# Minibinder design against Bacillota ferritin

The target was ferritin from Bacillota.

Target sequence: MISKQLAEALNTQMNFEFDSANLYLSMSAFAEGKNYPGAAHWFRKQVHEEQEHAMKMYKYLVSVGEKVTIKGMPDPETEFAGYVDLFKKALEHERIVTSRINNLIEIAQANKDFAANSFLQWFVDEQIEEEENLNNILDRLALTDNSAISIVMMDDRLASR

Starting minibinder: MLRSNIGGRWFEVDPDGGDDDNYDALKDLFYFMWNLFDDDDDDSREILRQARAAFRAFAALLQ

Folding the sequences together gives this model.
Amino acid sequence: MISKQLAEALNTQMNFEFDSANLYLSMSAFAEGKNYPGAAHWFRKQVHEEQEHAMKMYKYLVSVGEKVTIKGMPDPETEFAGYVDLFKKALEHERIVTSRINNLIEIAQANKDFAANSFLQWFVDEQIEEEENLNNILDRLALTDNSAISIVMMDDRLASR
Amino acid sequence: MLRSNIGGRWFEVDPDGGDDDNYDALKDLFYFMWNLFDDDDDDSREILRQARAAFRAFAALLQ
């Protein structure tokens, strides 16, 4: 049986995944306004992935017999310094998510909740990929000191996600 | 004119040449770096380092 502590923390994290989706939608809207259609598309794909992450936690909570509570979202950031800043801010956010997932693992282990620990491993692996993808985008842009030509090429690449 | 041999391939820019030719040279060097980016071996990492240095030198000459 899942601990009250872990069930509350998982429910909080499920709502935070919706916050992540909302942030990425805000980033997509900014990219559209600056005529970065590749980044806009890329962030819309992230919106759907974060919604799937939230639903994965929703389904787990239901499967372990917990009532799920949906809560309101804060307003996300809406202004960014430019193309590179979108991905820097996204990486910053994903590092916060990674820290939160690690905290859930700690709670699961402290309660000897092996089922939750197993369930959470998927999120551990997912966070490695999320941070790796954003780091690769930023590192490729940095090859030319974030030159205008590298931004154009990156945007074309991201449009095909 | 500035020339560099990087990984056996010659790249060059000429501040007295056409702007389109110099843009294409910078673009060719960027694509060269792009295609090496995922190669983890020591030779590819060194070639990438040299290509980055050449790009900076070329861009500085053309400013």

All structures and effects on binding described here were computed by a predictive model, and none was measured experimentally.

## The two binder helices

F30->M/F37->A, in helix 1 of the binder, was predicted to be neutral. Neither the starting design nor this variant docked reliably, so the removal of these aromatic rings could not be tied to any contact. The starting design remained the template.

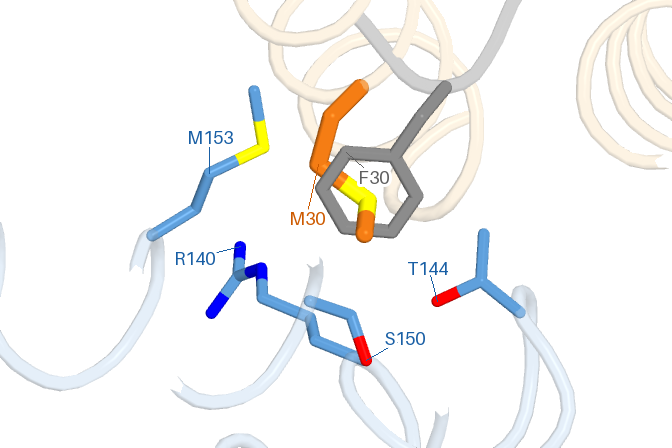
F30->M near target R140, T144, S150 and M153, with the old side chain in gray, the new one in orange and target residues in blue. In every panel, a dashed line is a polar contact in that particular model; the description keeps to bonds found in a majority of the models.

With M33->Y/F37->Y, predicted affinity was lower, and the pair was dropped. Both substitutions put a phenolic ring on helix 1, but the placement stayed uncertain and their effects could not be separated.

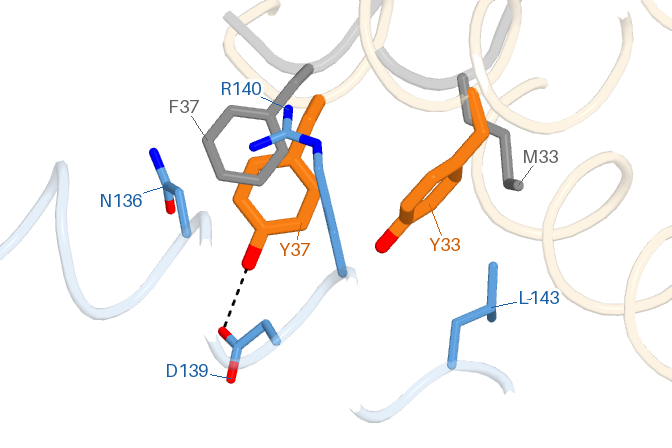
F37->Y/M33->Y near target N136, D139, R140 and L143, with the old binder overlaid on the new pose.

F30->D was predicted to weaken binding. Exchanging an aromatic ring for a small carboxylate may have cost hydrophobic surface, although there was no dependable pose to confirm this.

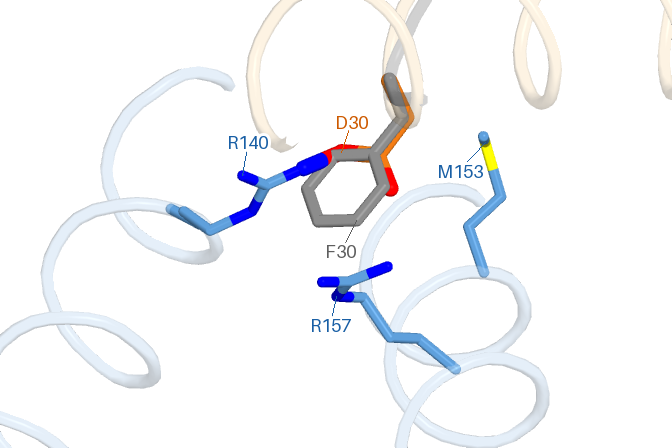
F30->D near target R140, M153 and R157, with the old binder overlaid on the new pose.

L48->K gave a predicted loss. It replaced a nonpolar side chain in helix 2 with a charged one, and the unsettled docking offered no explanation in terms of contacts.

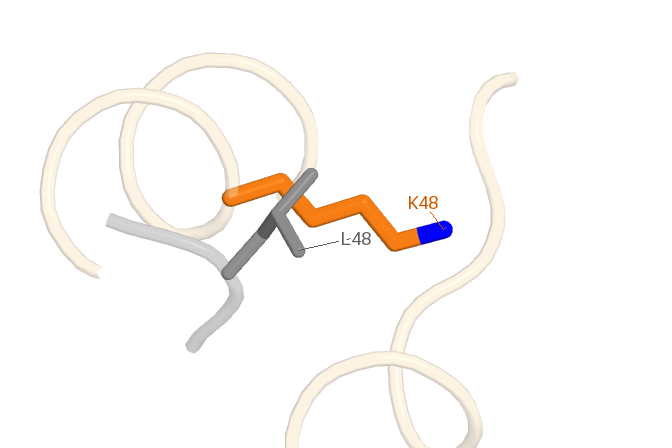
L48->K with the old binder overlaid on the new pose and no target residue near enough to draw.

W34->M/R52->K left predicted affinity about the same and was not kept. A large ring was removed from helix 1 and the positive charge in helix 2 was preserved, but the binder still had no defined position on ferritin.

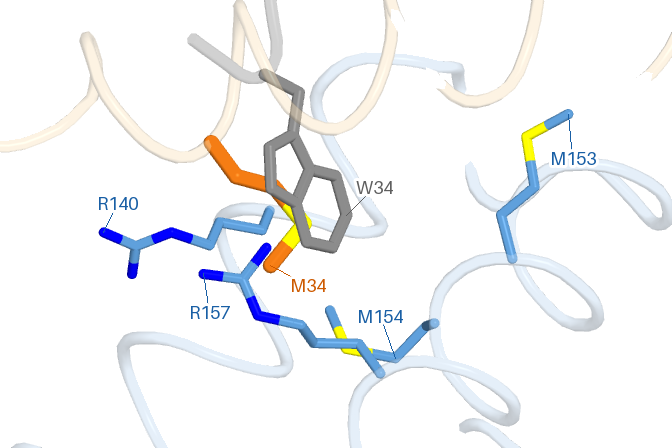
W34->M beside target R140, M153, M154 and R157.

For K27->S/R52->L, the modelled interaction was essentially unchanged. Each helix gave up a positive charge without the pose becoming any clearer, and the template stayed as it was.

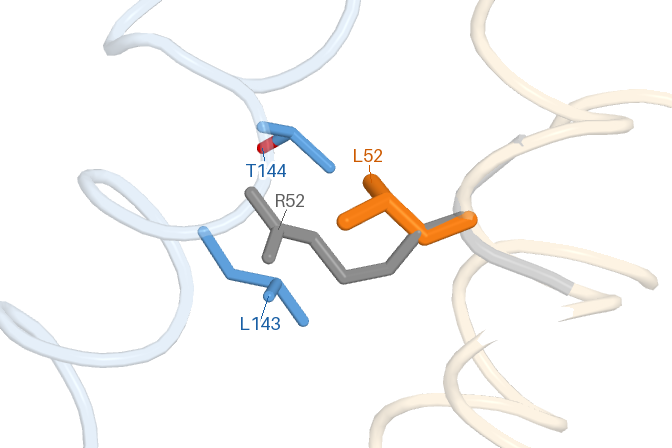
R52->L near target L143 and T144, with the old binder overlaid on the new pose.

L48->H/R56->A was predicted to be deleterious. In helix 2, a leucine became more polar and an arginine was cut back to a methyl group. Without a credible complex, the loss could not be assigned to either.

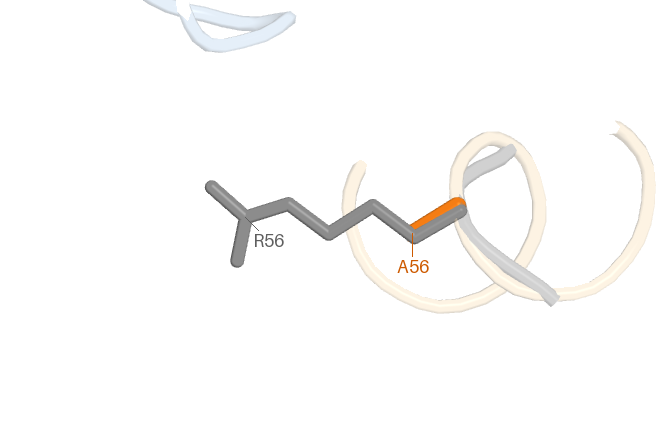
R56->A with the old binder overlaid on the new pose and no target residue within drawing range.

F37->R/F55->H brought no appreciable predicted change and was set aside. A phenylalanine in each helix became polar, but with the docking unresolved, this said little about what either position needed.

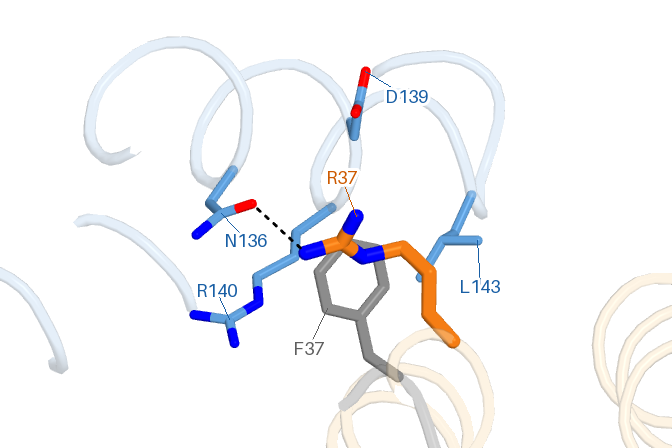
F37->R beside target N136, D139, R140 and L143.

The modelled interaction got weaker with D38->E/F55->M. The variant lengthened an acid in the loop after helix 1 and removed a ring from helix 2. Its pose was also too uncertain to interpret, and the starting design was still the template.

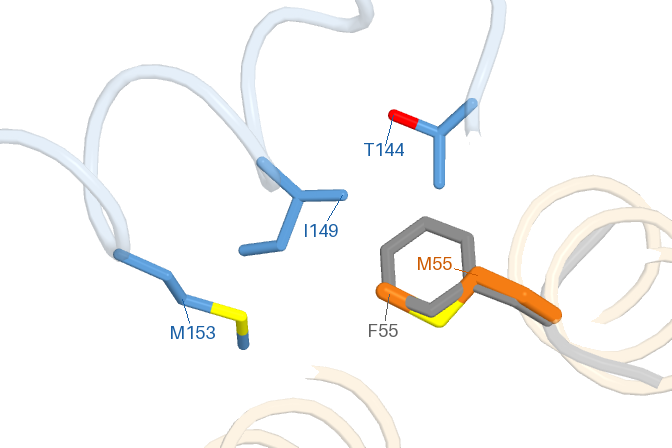
F55->M near target T144, I149 and M153, with the old binder overlaid on the new pose.

## The surface around target I149 and L143

L26->M was predicted to strengthen binding, and the variant became the template. The binder now had a well-defined pose, with its M26, in helix 1, resting against target I149. Methionine is hydrophobic like leucine but unbranched and more flexible, which may have let it fit the isoleucine better.

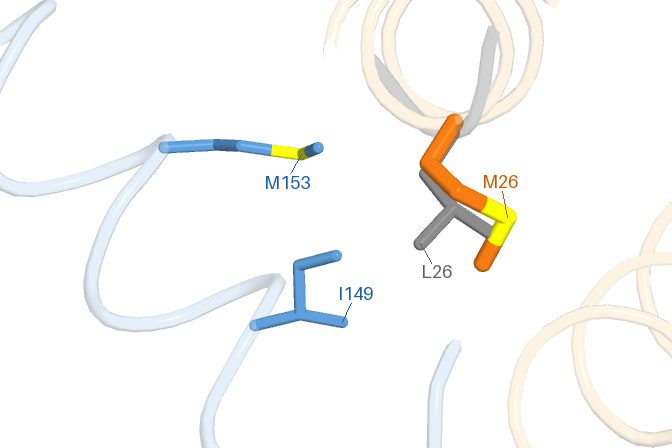
L26->M near target I149 and M153, with the old binder overlaid on the new pose.

W10->T/F55->W produced a predicted gain, and both substitutions were carried forward. Binder position 10, in strand 2, had no consistent contact with ferritin before or after. In helix 2, F55 had lain against target T144 and I149, and W55 kept these while also reaching S150 and M153. The broader indole plausibly covered more of this largely nonpolar patch, though it was never tested apart from W10->T.

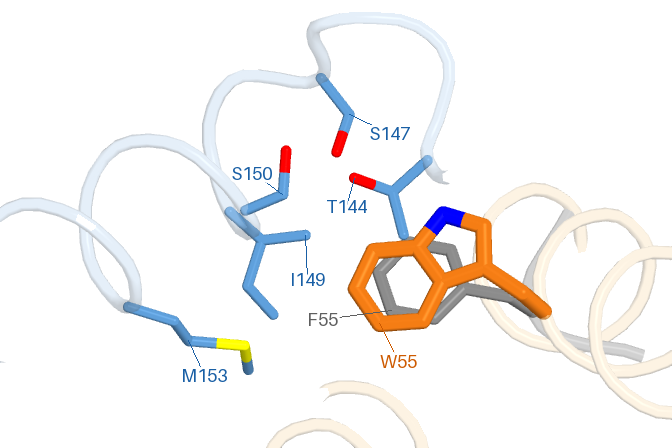
F55->W beside target T144, S147, I149, S150 and M153.

Predicted affinity was higher with F37->Y, which joined the template. The binder's F37 had sat against target D139, R140 and L143. Tyrosine preserved that packing and added a hydrogen bond to D139, while binder M33 lost touch with target L143. A ring with a polar tip seemed to suit a spot where a leucine bordered charged residues. The same substitution had been part of an earlier predicted loss, but there it came with M33->Y, in a binder lacking a stable pose.

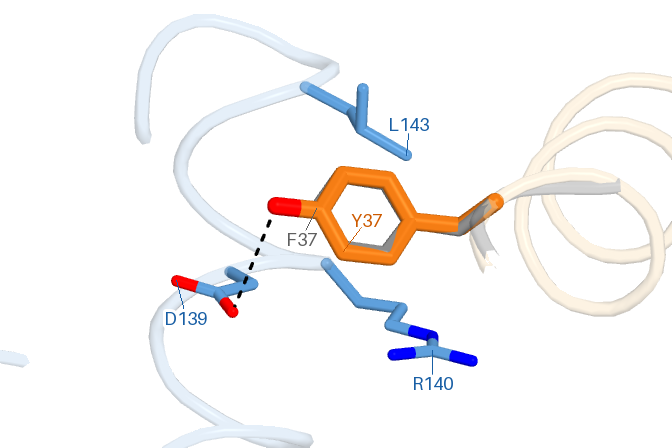
F37->Y beside target D139, R140 and L143.

Y23->G caused a large predicted loss and was discarded. Y23, in binder helix 1, had covered target I149, V152 and M153, whereas glycine made no lasting contact. Uncovering this hydrophobic cluster was the likely cause, and the flexibility of glycine may also have loosened the helix.

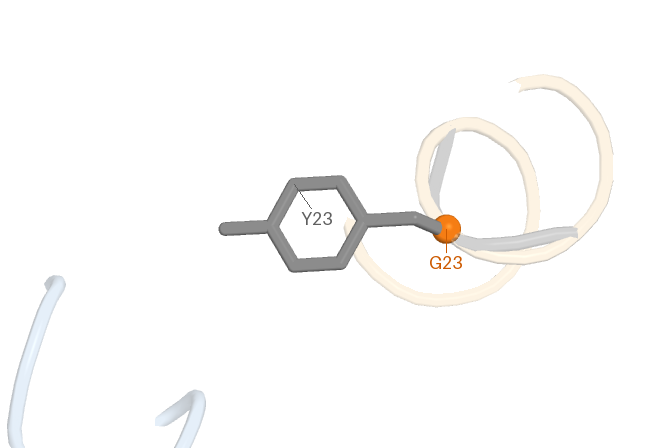
Y23->G with the old binder overlaid on the new pose and no target residue close enough to show.

A59->L was predicted to be beneficial and was retained. The alanine, in binder helix 2, had made no regular contact with ferritin, and the longer leucine just grazed target S147 and I149. It may have extended the nonpolar edge of the interface, but so faint a contact explained the gain only weakly.

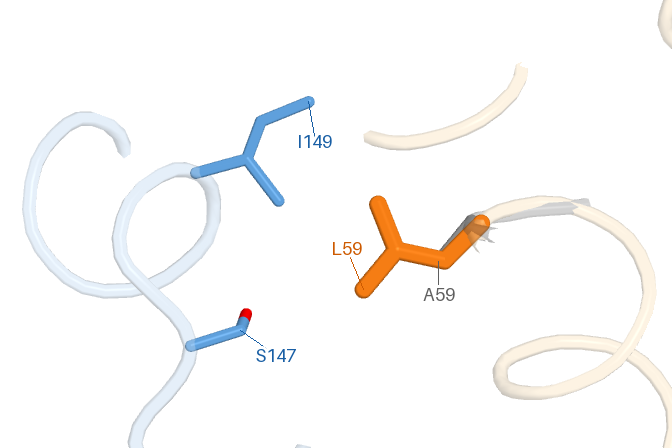
A59->L beside target S147 and I149.

## The charged residues around target R140, D145 and R157

W34->M was predicted to weaken binding, so the tryptophan stayed. W34, in binder helix 1, had packed against target R140, M154 and R157 and formed a backbone-mediated hydrogen bond with R140. Methionine still met the arginines but lost both that bond and M154. A broad, flat indole probably filled the space among these long side chains better. The earlier neutral prediction for W34->M/R52->K had come before the binder had a settled pose, when such a difference may not have registered.

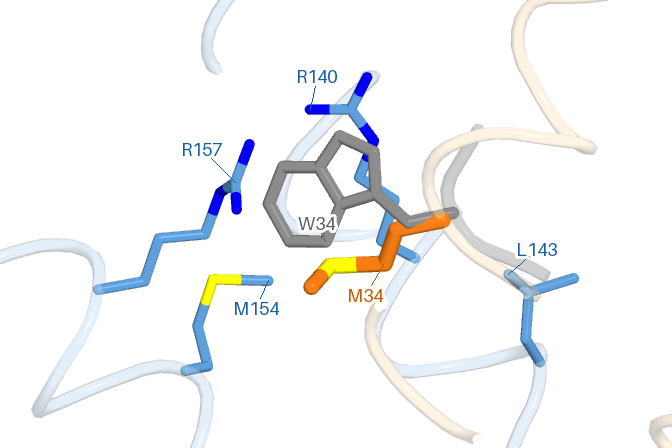
W34->M beside target R140, L143, M154 and R157.

Predicted affinity was far lower with R56->Y, and the template kept its arginine. R56, in binder helix 2, had formed a salt bridge with target D145. Tyrosine made a hydrogen bond to D145 instead and leaned on T144. Elsewhere, binder F30 gained contact with target R140, and binder Y31 hydrogen-bonded to the backbone of target M153. These additions apparently could not make up for the lost charge pairing.

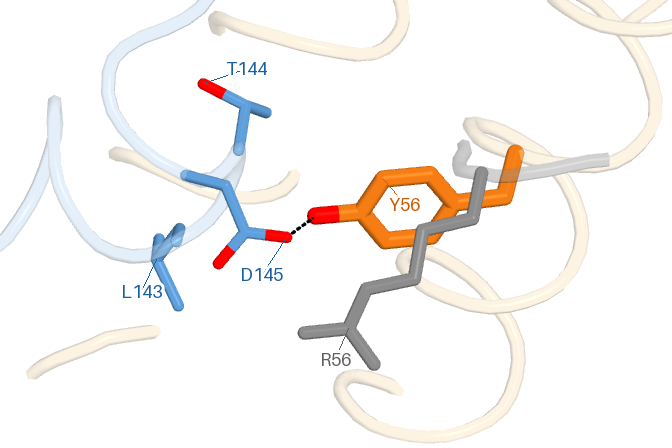
R56->Y beside target L143, T144 and D145.

With Y31->D/D40->G, the modelled interaction got stronger, and this variant became the template. Y31, in binder helix 1, had only packed against target R157, whereas D31 formed a salt bridge with it. Binder loop position 40 had no persistent target contact as either residue. Binder Y37 also gained packing and a hydrogen bond with target N136, while binder K27 came close to the like-charged target R157. The salt bridge was a plausible source of the gain, but a contribution from the more flexible loop could not be excluded.

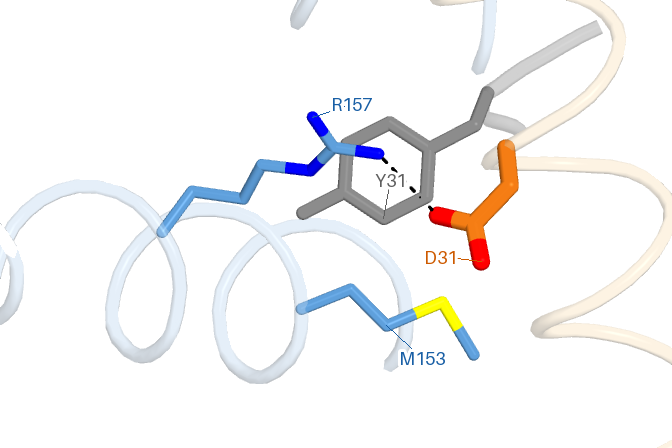
Y31->D beside target M153 and R157.

L48->E was predicted to be strongly deleterious and was not adopted. L48, in binder helix 2, had rested on target L143. Glutamate still touched L143 and added a salt bridge to target R140, and the surrounding contacts shifted. Binder Y37 lost its hold on target N136, and binder K27 moved away from target R157. Binder F30 reached target M154, while binder M33 touched target L143 and made a backbone-mediated hydrogen bond with R140.

The cost of placing a charge against a leucine may have outweighed the new salt bridge. The earlier variants with lysine or histidine at binder position 48 had also given predicted losses, consistent with a preference for a nonpolar side chain.

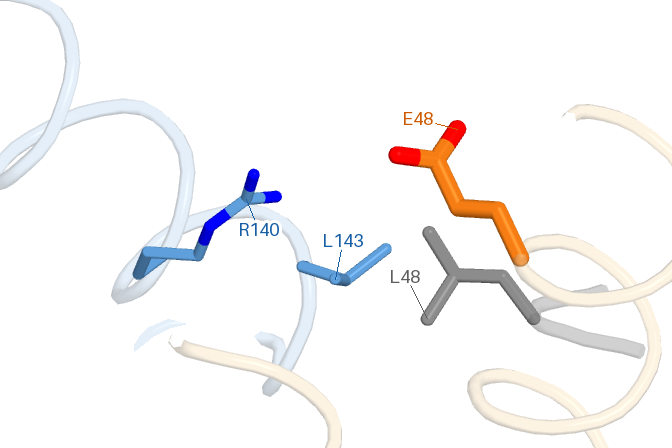
L48->E beside target R140 and L143.

## The whole interface

The best design carried W10->T/L26->M/Y31->D/F37->Y/D40->G/F55->W/A59->L. Its predicted affinity was far higher than that of the starting design, and its interface was modelled with confidence.

Final minibinder: MLRSNIGGRTFEVDPDGGDDDNYDAMKDLFDFMWNLYDDGDDDSREILRQARAAWRAFLALLQ

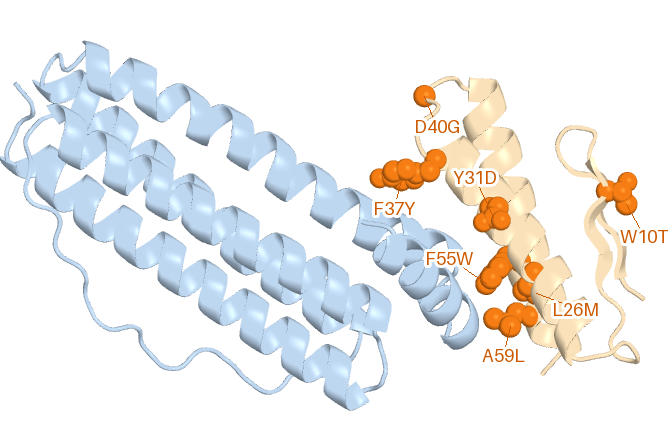
The whole final complex, with the target in pale blue, the binder in pale orange and side chains that differ from the start as orange spheres.

The predictions favored large hydrophobic side chains over the target patch formed by T144, I149, S150, V152 and M153. Binder Y23, M26, F30 and W55 covered it, with W55 also hydrogen-bonding to the backbone of target T144. Leucine was preferred to alanine at binder position 59, although it had no clear contact in the final complex. Near target R140 and L143, the preferred binder residues were tryptophan at 34, a nonpolar leucine at 48, and tyrosine at 37, which hydrogen-bonded to target N136 and D139.

Around this packing, the predictions favored complementary charges: binder R56 against target D145, and binder D31 against target R157, though D31 was tested only together with D40->G. Binder R52 also paired with target D145, and binder D38 with target R140, but neither was varied once the pose had settled.

The changes to avoid, according to the predictions, were stripping the ring from binder position 23 or 34, removing the positive charge at 56, and putting a charged residue at 48. An extra salt bridge or hydrogen bond was no guarantee of a predicted gain when it came at the expense of a well-matched side chain.